Editing a minibinder against phosphodiesterase subunit delta

The starting design is a 74-residue minibinder that lays a short strand, a loop and two helices against its target, the probable cGMP 3',5'-cyclic phosphodiesterase subunit delta of Drosophila mojavensis. All structures and binding effects here are computed, not measured in a laboratory.

Target sequence: MGSDDLSAGDKIQKGFQINYMILRDADTGKVIWQENKDFSAPDVEHEARVPVKILDMRAVSREINFSTIESMENFRLDQKVLFKGRIMEEWFFEMGFVGANTTNTWQSTIEAAPESQMMPAKVLNGNVTIQTSFYDNEILITKSVVRLYYI

Starting binder: LDEYDKRLDAVFIGRPDEEDLDEEKQRLVLEMFRSAIEELRRRLEESGGRSERLRRRLRRVSRIYEILKEYFAQ

Folding the sequences together gives this model.
Amino acid sequence: MGSDDLSAGDKIQKGFQINYMILRDADTGKVIWQENKDFSAPDVEHEARVPVKILDMRAVSREINFSTIESMENFRLDQKVLFKGRIMEEWFFEMGFVGANTTNTWQSTIEAAPESQMMPAKVLNGNVTIQTSFYDNEILITKSVVRLYYI
Amino acid sequence: LDEYDKRLDAVFIGRPDEEDLDEEKQRLVLEMFRSAIEELRRRLEESGGRSERLRRRLRRVSRIYEILKEYFAQ
Repeated sequence: MGSDDLSAGDKIQKGFQINYMILRDADTGKVIWQENKDFSAPDVEHEARVPVKILDMRAVSREINFSTIESMENFRLDQKVLFKGRIMEEWFFEMGFVGANTTNTWQSTIEAAPESQMMPAKVLNGNVTIQTSFYDNEILITKSVVRLYYI
Repeated sequence: LDEYDKRLDAVFIGRPDEEDLDEEKQRLVLEMFRSAIEELRRRLEESGGRSERLRRRLRRVSRIYEILKEYFAQ
């Protein structure tokens, strides 16, 4: 019975995947970076090598395309942005209801901090990780880690 | 104050044109953060201490400042 008694989160996770992620200049719509991989997969440290020019933008539009077998009442993300393991910022994004057996596109906007609050890219490069917790309401679906490089 | 408005404070916080960071540039970066902290404290005082958004920004900037100080000190 143990192997058949998956948690609610484990059941959702088995049918969940990110298909691709795109980052665009929010003002022009130009694609700056794209990767077609499952950034939600646990147990590996994913890498994202993004063009350093992204840091010169007023805002970035993030597109996540994902598929799910299980429905979700309130799909949301809790993202911790870490520098060498120390929390710099925490982000919360909420999509809401997601139907079973669907593929969905999720758009979010991430704005630049004021210039007086910006860290040098050379300090950030390779030292920033984003730890994402994927939830349906309070049910943890999965956790992933992505390390950022600015190239 | 909306919990989900935190994504509007989500930052990509680097400068794309940074060269090598010698001691002078490190000092200037730290000075810039100190000035931002002072400005945020001033704005928070003007609000009567009631702006949760300004309070969160002050905490973020202060946290990053301490991280940078430690990083530059090795």

The binder's strand sets Ala10 against target Trp91, and Phe12 among target Leu55, Val60 and Ile110. In the following loop, Arg15 forms a salt bridge with target Glu115. The first helix rests on the target loop from Ser116 to Pro120, and the second reaches target Phe83, Arg86 and Met88. Every edit is made to the best binder so far, the incumbent, and judged against it.

Problem 1. If p.Ala10Met + p.Pro16Arg were made, would you call the result a stronger or weaker binder?

Solution. Stronger, the prediction says. Met10 keeps alanine's contact with target Trp91, reaches target Phe93 and adds a backbone hydrogen bond to target Glu111. Where proline only leans on target Asp56, Arg16 forms a salt bridge. Either the longer hydrophobic chain or the charge pairing could help, and both enter the new incumbent.

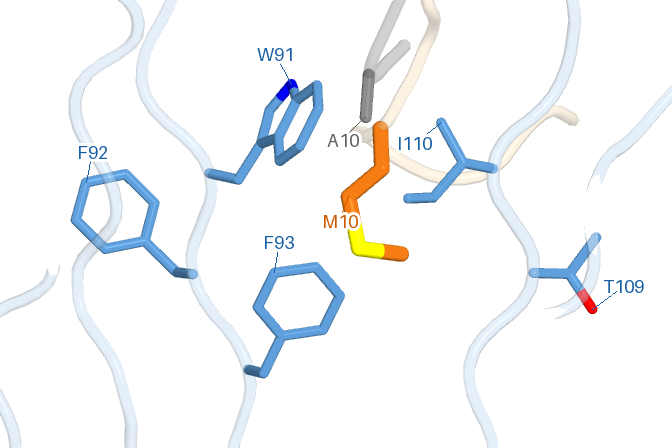
The p.Ala10Met edit near target Trp91, Phe92 and Phe93, with the old side chain gray, the new one orange and target residues blue. Dashes in these pictures mark polar contacts in a single prediction; the discussion ignores those that don't recur across predictions.

Problem 2. Would p.Val11Asp + p.Phe12Val + p.Arg16Lys disrupt binding to the target?

Solution. Yes, predicted binding weakens. On the strand, Asp11 gains a backbone hydrogen bond to target Glu89 but leaves target Glu111 and Ala112, while Val12 merely grazes the patch phenylalanine covers. Lys16, though still positive, loses the salt bridge to target Asp56. These losses cannot be separated, and the incumbent stays.

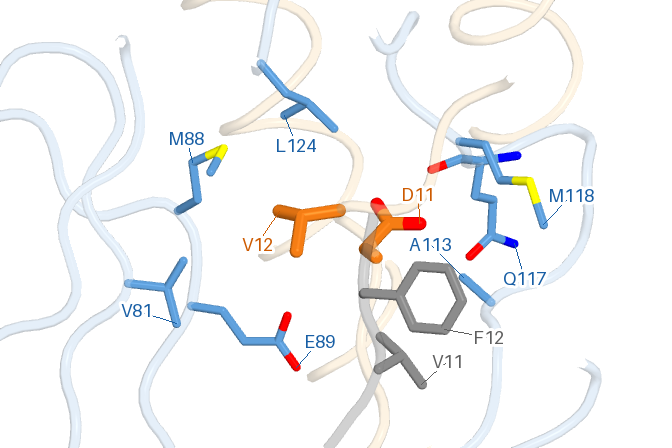
The p.Val11Asp + p.Phe12Val edits with target Met88, Glu89 and Ala113, the old binder overlaid on the new pose.

Problem 3. What is your best estimate: does p.Ala36Ser + p.Ile64Asn strengthen, weaken or preserve binding?

Solution. Strengthens, by this estimate. In the first helix, Ser36 hydrogen-bonds to target Ser116, which alanine hardly reaches. In the second, Asn64 sits against target Met88 and Met119, as isoleucine does. The added hydroxyl plausibly suits its polar neighbor, but this design isolates neither edit. Both are carried forward.

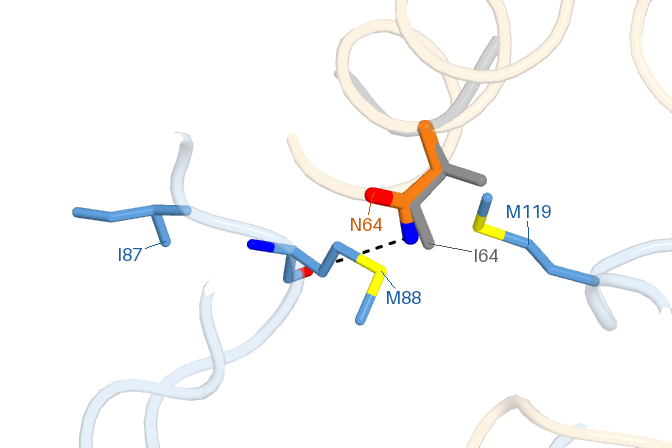
The p.Ile64Asn edit beside target Ile87, Met88 and Met119.

Problem 4. Would you call the binder stronger or weaker after p.Phe12Ile + p.Arg15Val?

Solution. Weaker, as computed. Ile12 loses the ring's contacts with target Leu55, Val60 and Ile110, along with the backbone pairing to target Glu111 and Ala113. Val15 gives up the salt bridge to target Glu115 and its own backbone bonds. Both strand and loop appear loosened, and the incumbent stands.

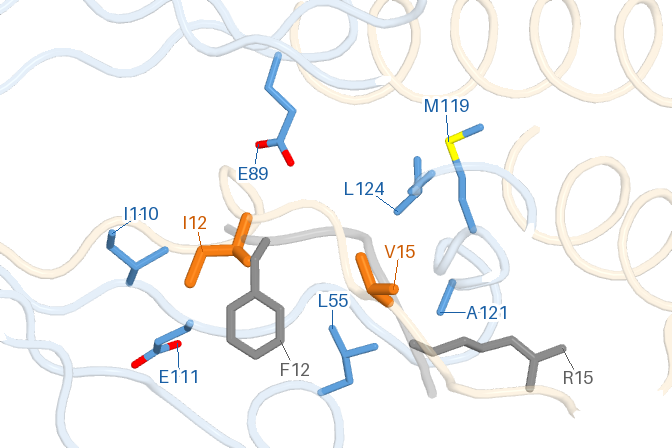
The p.Phe12Ile + p.Arg15Val edits with target Leu55, Glu89, Ile110 and Met119.

Problem 5. Would p.Arg15Trp + p.Arg16Tyr disrupt binding?

Solution. Yes, severely in the prediction. In the loop, Trp15 only brushes target Glu115, and Tyr16 retains just target Val52. Neutral rings cannot replace the salt bridges to target Glu115 and Asp56, a likely reason for the drop. Neither edit is kept.

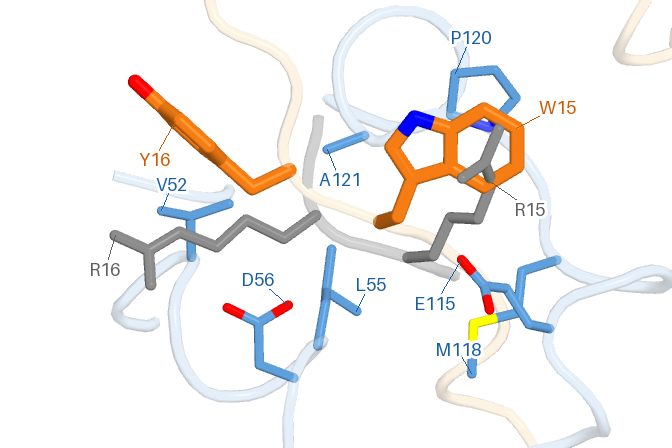
The p.Arg15Trp + p.Arg16Tyr edits with target Val52, Asp56 and Glu115.

Problem 6. Could you estimate whether p.Asp17Glu strengthens, weakens or preserves binding?

Solution. Preserves it, by this estimate. Either acid in this loop position hydrogen-bonds to the backbone of target Ala121 and Lys122, although glutamate loses contact with target Pro120. The extra length seems tolerated without benefit, so the incumbent keeps Asp17.

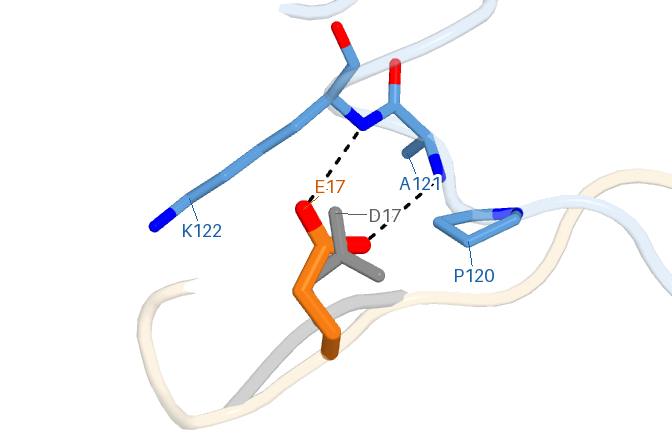
The p.Asp17Glu edit beside target Pro120, Ala121 and Lys122.

Problem 7. If p.Met10Leu + p.Phe12Val were made, would the binder be stronger or weaker?

Solution. Weaker, by prediction. Branched Leu10 loses methionine's close fit to target Trp91, Phe92 and Phe93. Val12 keeps only target Leu55 and loses its backbone pairing. The strand probably needs side chains with more reach, and both edits are dropped.

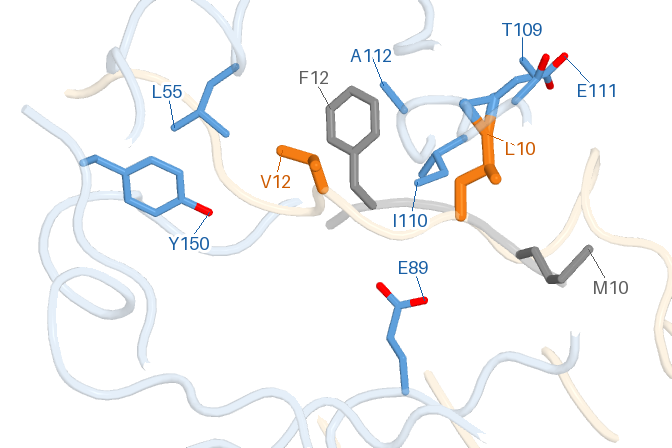
The p.Met10Leu + p.Phe12Val edits with target Leu55, Ile110 and Glu111.

Problem 8. Would p.Arg15Phe + p.Glu19Met + p.Met32Leu disrupt binding?

Solution. Yes, computed binding falls sharply. Phe15 keeps the backbone bonds to target Met119 and Ala121 but loses the salt bridge to target Glu115. Met19 in the loop and Leu32 in the first helix retain their contacts, with target Lys122 and Ser116 respectively. That makes the missing arginine a suspect, though an unproven one. The incumbent remains.

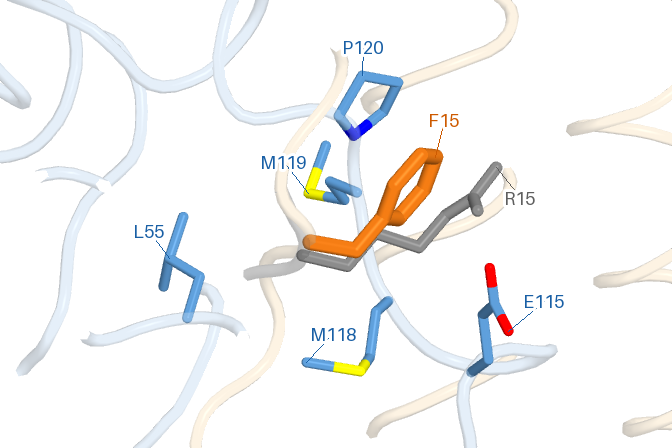
The p.Arg15Phe edit near target Glu115, Met118 and Met119.

Problem 9. By your best estimate, does p.Ile13Ser strengthen, weaken or preserve binding?

Solution. Strengthens, by this estimate. Just past the strand, Ile13 presses hydrocarbon against target Met88, Glu89 and Met119. Ser13 instead hydrogen-bonds to that glutamate through both side chain and backbone, keeping the backbone bond to target Met119. A small hydroxyl apparently suits the acid better, and this design becomes the incumbent.

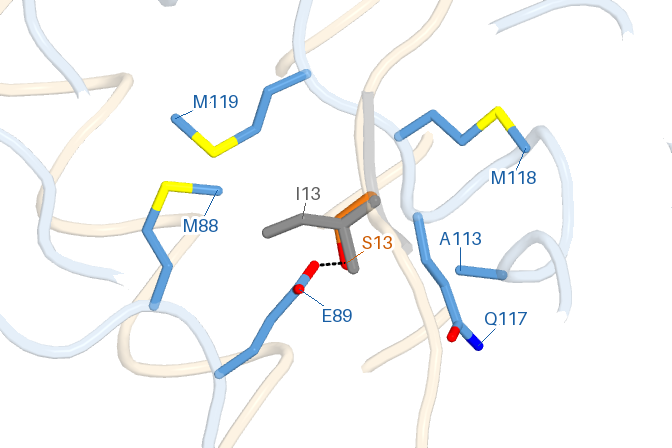
The p.Ile13Ser edit among target Met88, Glu89 and Met119.

Problem 10. Would p.Asp17Met give a stronger or weaker binder?

Solution. Much weaker, as modelled. Met17 still touches target Pro120 but loses the hydrogen bonds to the backbone of target Ala121 and Lys122. Since glutamate is tolerated here, the carboxylate is probably what matters. Asp17 stays.

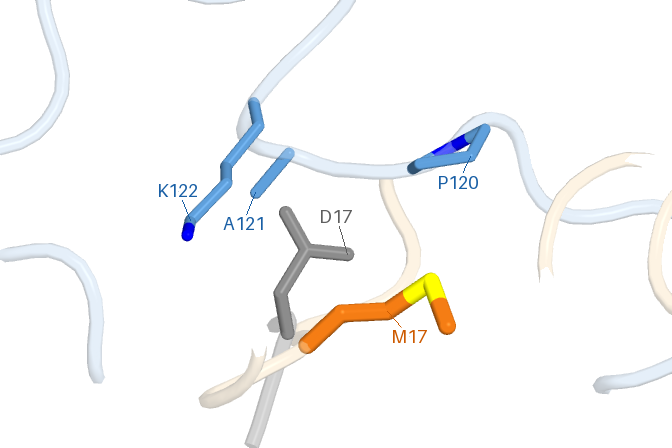
The p.Asp17Met edit beside target Pro120, Ala121 and Lys122.

Problem 11. Would p.Glu66Asp disrupt binding to the target?

Solution. Yes, predicted binding declines. From the second helix, either acid scarcely reaches target Arg86, so local contacts do not explain the result. Aspartate's poorer tendency to form helices may contribute. The edit is dropped.

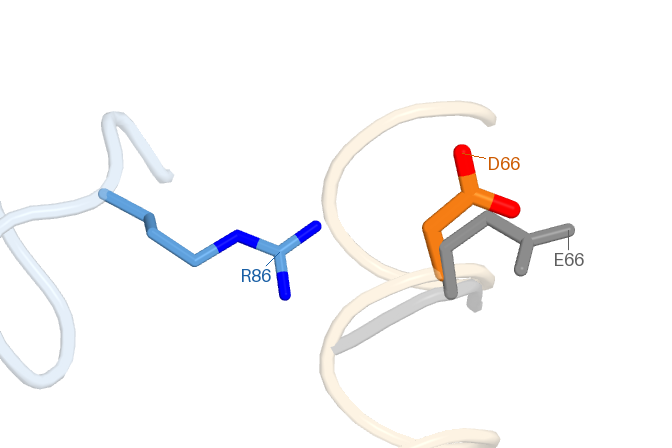
The p.Glu66Asp edit near target Arg86.

Problem 12. Could you estimate whether p.Phe33Thr strengthens, weakens or preserves binding?

Solution. Weakens it greatly, by this estimate. Phe33 extends from the first helix onto target Gln117 and Met118, whereas Thr33 only skims target Ser116. Threonine seems too small to cover this loop, and the incumbent keeps its ring.

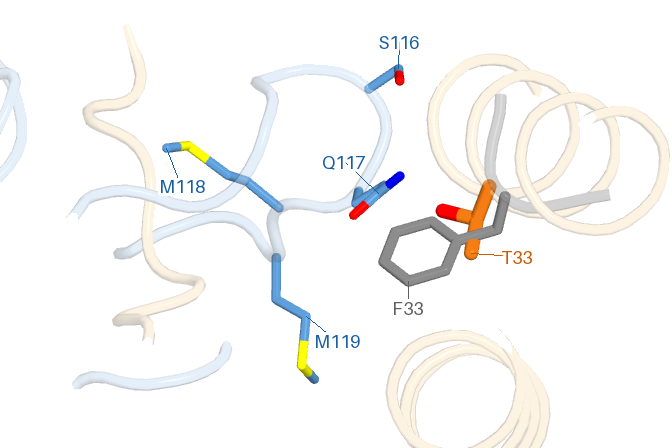
The p.Phe33Thr edit beside target Ser116, Gln117 and Met118.

Problem 13. If p.Asn64Ile restored the starting residue, would you call the binder stronger or weaker?

Solution. Far weaker, in the prediction. Both residues lie against target Met88 and Met119, so their own contacts offer no explanation, though binder Arg63 loses a hydrogen bond to the backbone of target Ile87. This reversal isolates a benefit of Asn64, which stays: hydrophobic neighbors need not favor a hydrophobic residue.

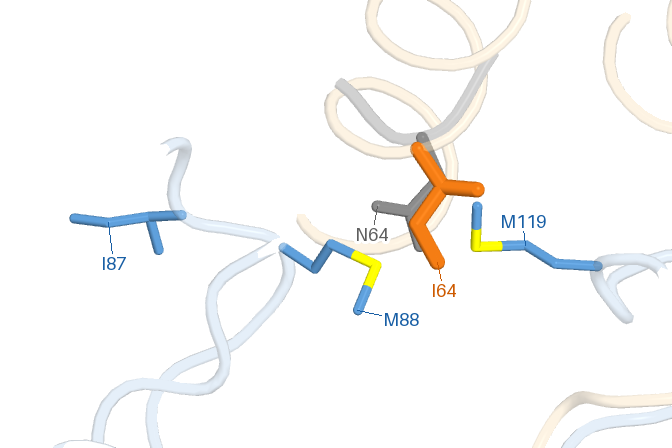
The p.Asn64Ile edit beside target Ile87, Met88 and Met119.

Problem 14. Would p.Arg15Val alone disrupt binding?

Solution. Yes, modelled binding suffers badly. Val15 preserves the backbone bonds and the contact with target Met118, but loses target Glu115. Every replacement tried here removes that salt bridge, and this single edit is the clearest evidence that it matters. Arg15 remains.

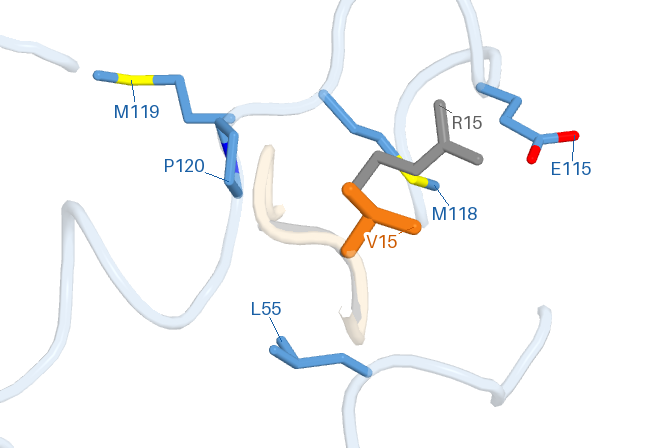
The p.Arg15Val edit near target Glu115 and Met118.

Problem 15. What is your estimate: does p.Val11Thr + p.Asp17Glu strengthen, weaken or preserve binding?

Solution. Weakens, by this estimate. Thr11 adds a hydrogen bond to target Glu89 but loses valine's contact with target Ala112, while Glu17 keeps the bonds to the target backbone. Glu17 alone makes little difference in an earlier incumbent, which points tentatively to Thr11. Neither is adopted.

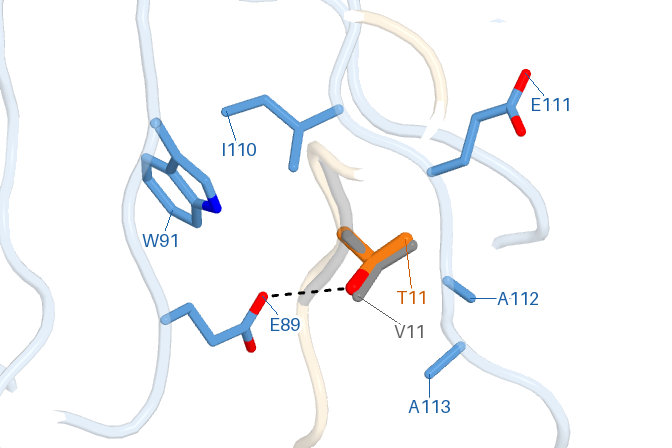
The p.Val11Thr edit among target Glu89, Trp91, Ala112 and Ala113.

Problem 16. Would you call the result of p.Ser13Arg a stronger or weaker binder?

Solution. Much weaker, as computed. Arg13 abandons serine's bonds to target Glu89 and Met119 for the backbone of target Leu55 and Met57. The binder shifts, and its Met10 leaves target Phe92 and Phe93. Arginine is presumably too long for the original seating, so Ser13 stays.

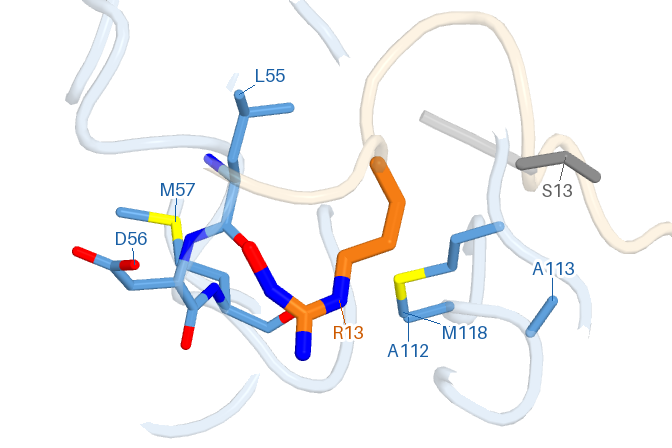
The p.Ser13Arg edit with target Leu55, Asp56 and Met57, the old binder overlaid on the new pose.

Problem 17. Would p.Glu3Arg disrupt binding?

Solution. Yes, binding is predicted to weaken. Near the binder's amino terminus, Glu3 has no lasting partner, while Arg3 touches target Gln107. The added contact does not explain the decline. The incumbent holds.

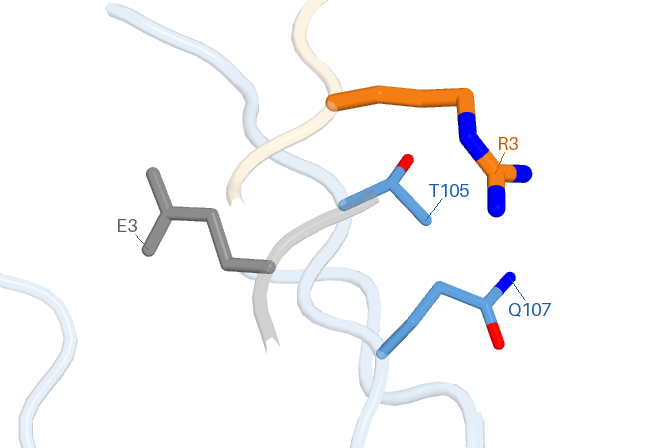
The p.Glu3Arg edit near target Thr105 and Gln107, the old binder overlaid on the new pose.

Problem 18. Could you estimate whether p.Asp9Glu + p.Glu19Gly + p.Asp20Glu strengthens, weakens or preserves binding?

Solution. Strengthens, by this estimate. Among these loop positions, residue 9 still has no stable partner, Gly19 keeps the backbone bond to target Lys122, and Glu20 loses a salt bridge to that lysine. Binder Leu8 gains contact with target Phe92. Glycine may ease the loop's turn, but the contacts give no clear cause. All three edits join the incumbent.

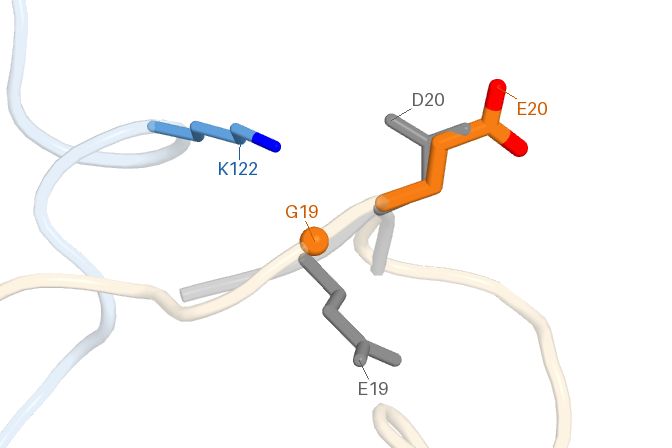
The p.Glu19Gly + p.Asp20Glu edits beside target Lys122.

Problem 19. If p.Val11Tyr + p.Asp17Ile were made, would the binder be stronger or weaker?

Solution. Far weaker, by prediction. Tyr11 loses valine's hold on target Trp91 and Ala113, Ile17 loses aspartate's hydrogen bonds to target Ala121 and Lys122, and the binder shifts. Added bulk and the missing carboxylate could both contribute. Neither edit is kept.

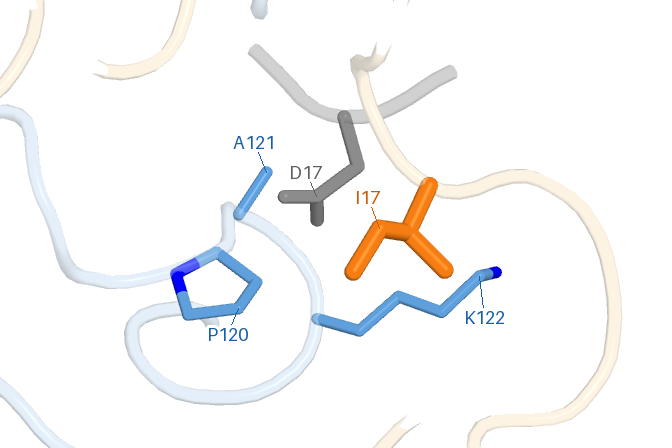
The p.Asp17Ile edit beside target Pro120, Ala121 and Lys122.

The best design overall comes from Problem 18 and is predicted to bind far better than the start. It carries p.Asp9Glu + p.Ala10Met + p.Ile13Ser + p.Pro16Arg + p.Glu19Gly + p.Asp20Glu + p.Ala36Ser + p.Ile64Asn.

Final binder: LDEYDKRLEMVFSGRRDEGELDEEKQRLVLEMFRSSIEELRRRLEESGGRSERLRRRLRRVSRNYEILKEYFAQ

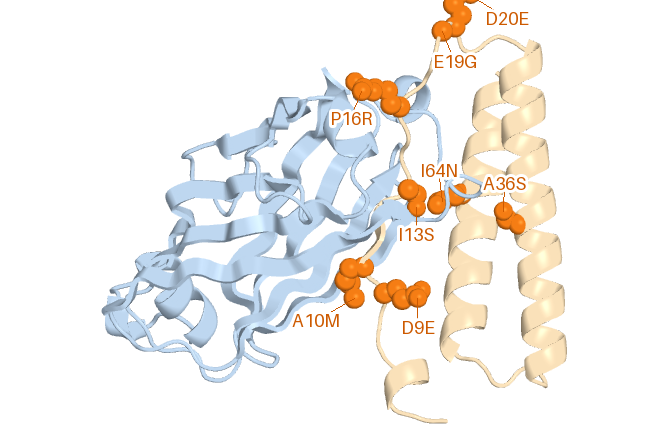
The final complex, target pale blue and binder pale orange, with side chains that differ from the start as orange spheres.

What does this target want? The predictions favor a binder strand paired with the backbone of target Glu111 and Ala113, with long, hydrophobic Met10 against target Trp91 to Phe93, compact Val11, and aromatic Phe12 over target Leu55, Val60 and Ile110. These preferences rest on combined edits, as do those for Arg16 opposite target Asp56 and Ser36 beside target Ser116.

Single edits give firmer support to small, polar Ser13 at target Glu89, positive Arg15 at target Glu115, an acid at binder position 17 for the backbone of target Ala121 and Lys122, bulky Phe33 over target Gln117 and Met118, and Asn64 rather than isoleucine beside target Met88 and Met119. The predictions disfavor replacing the binder's residues 10 and 12 with shorter, branched ones, crowding position 13, shrinking position 33, or trading the charges at 15 and 17 for hydrophobic side chains.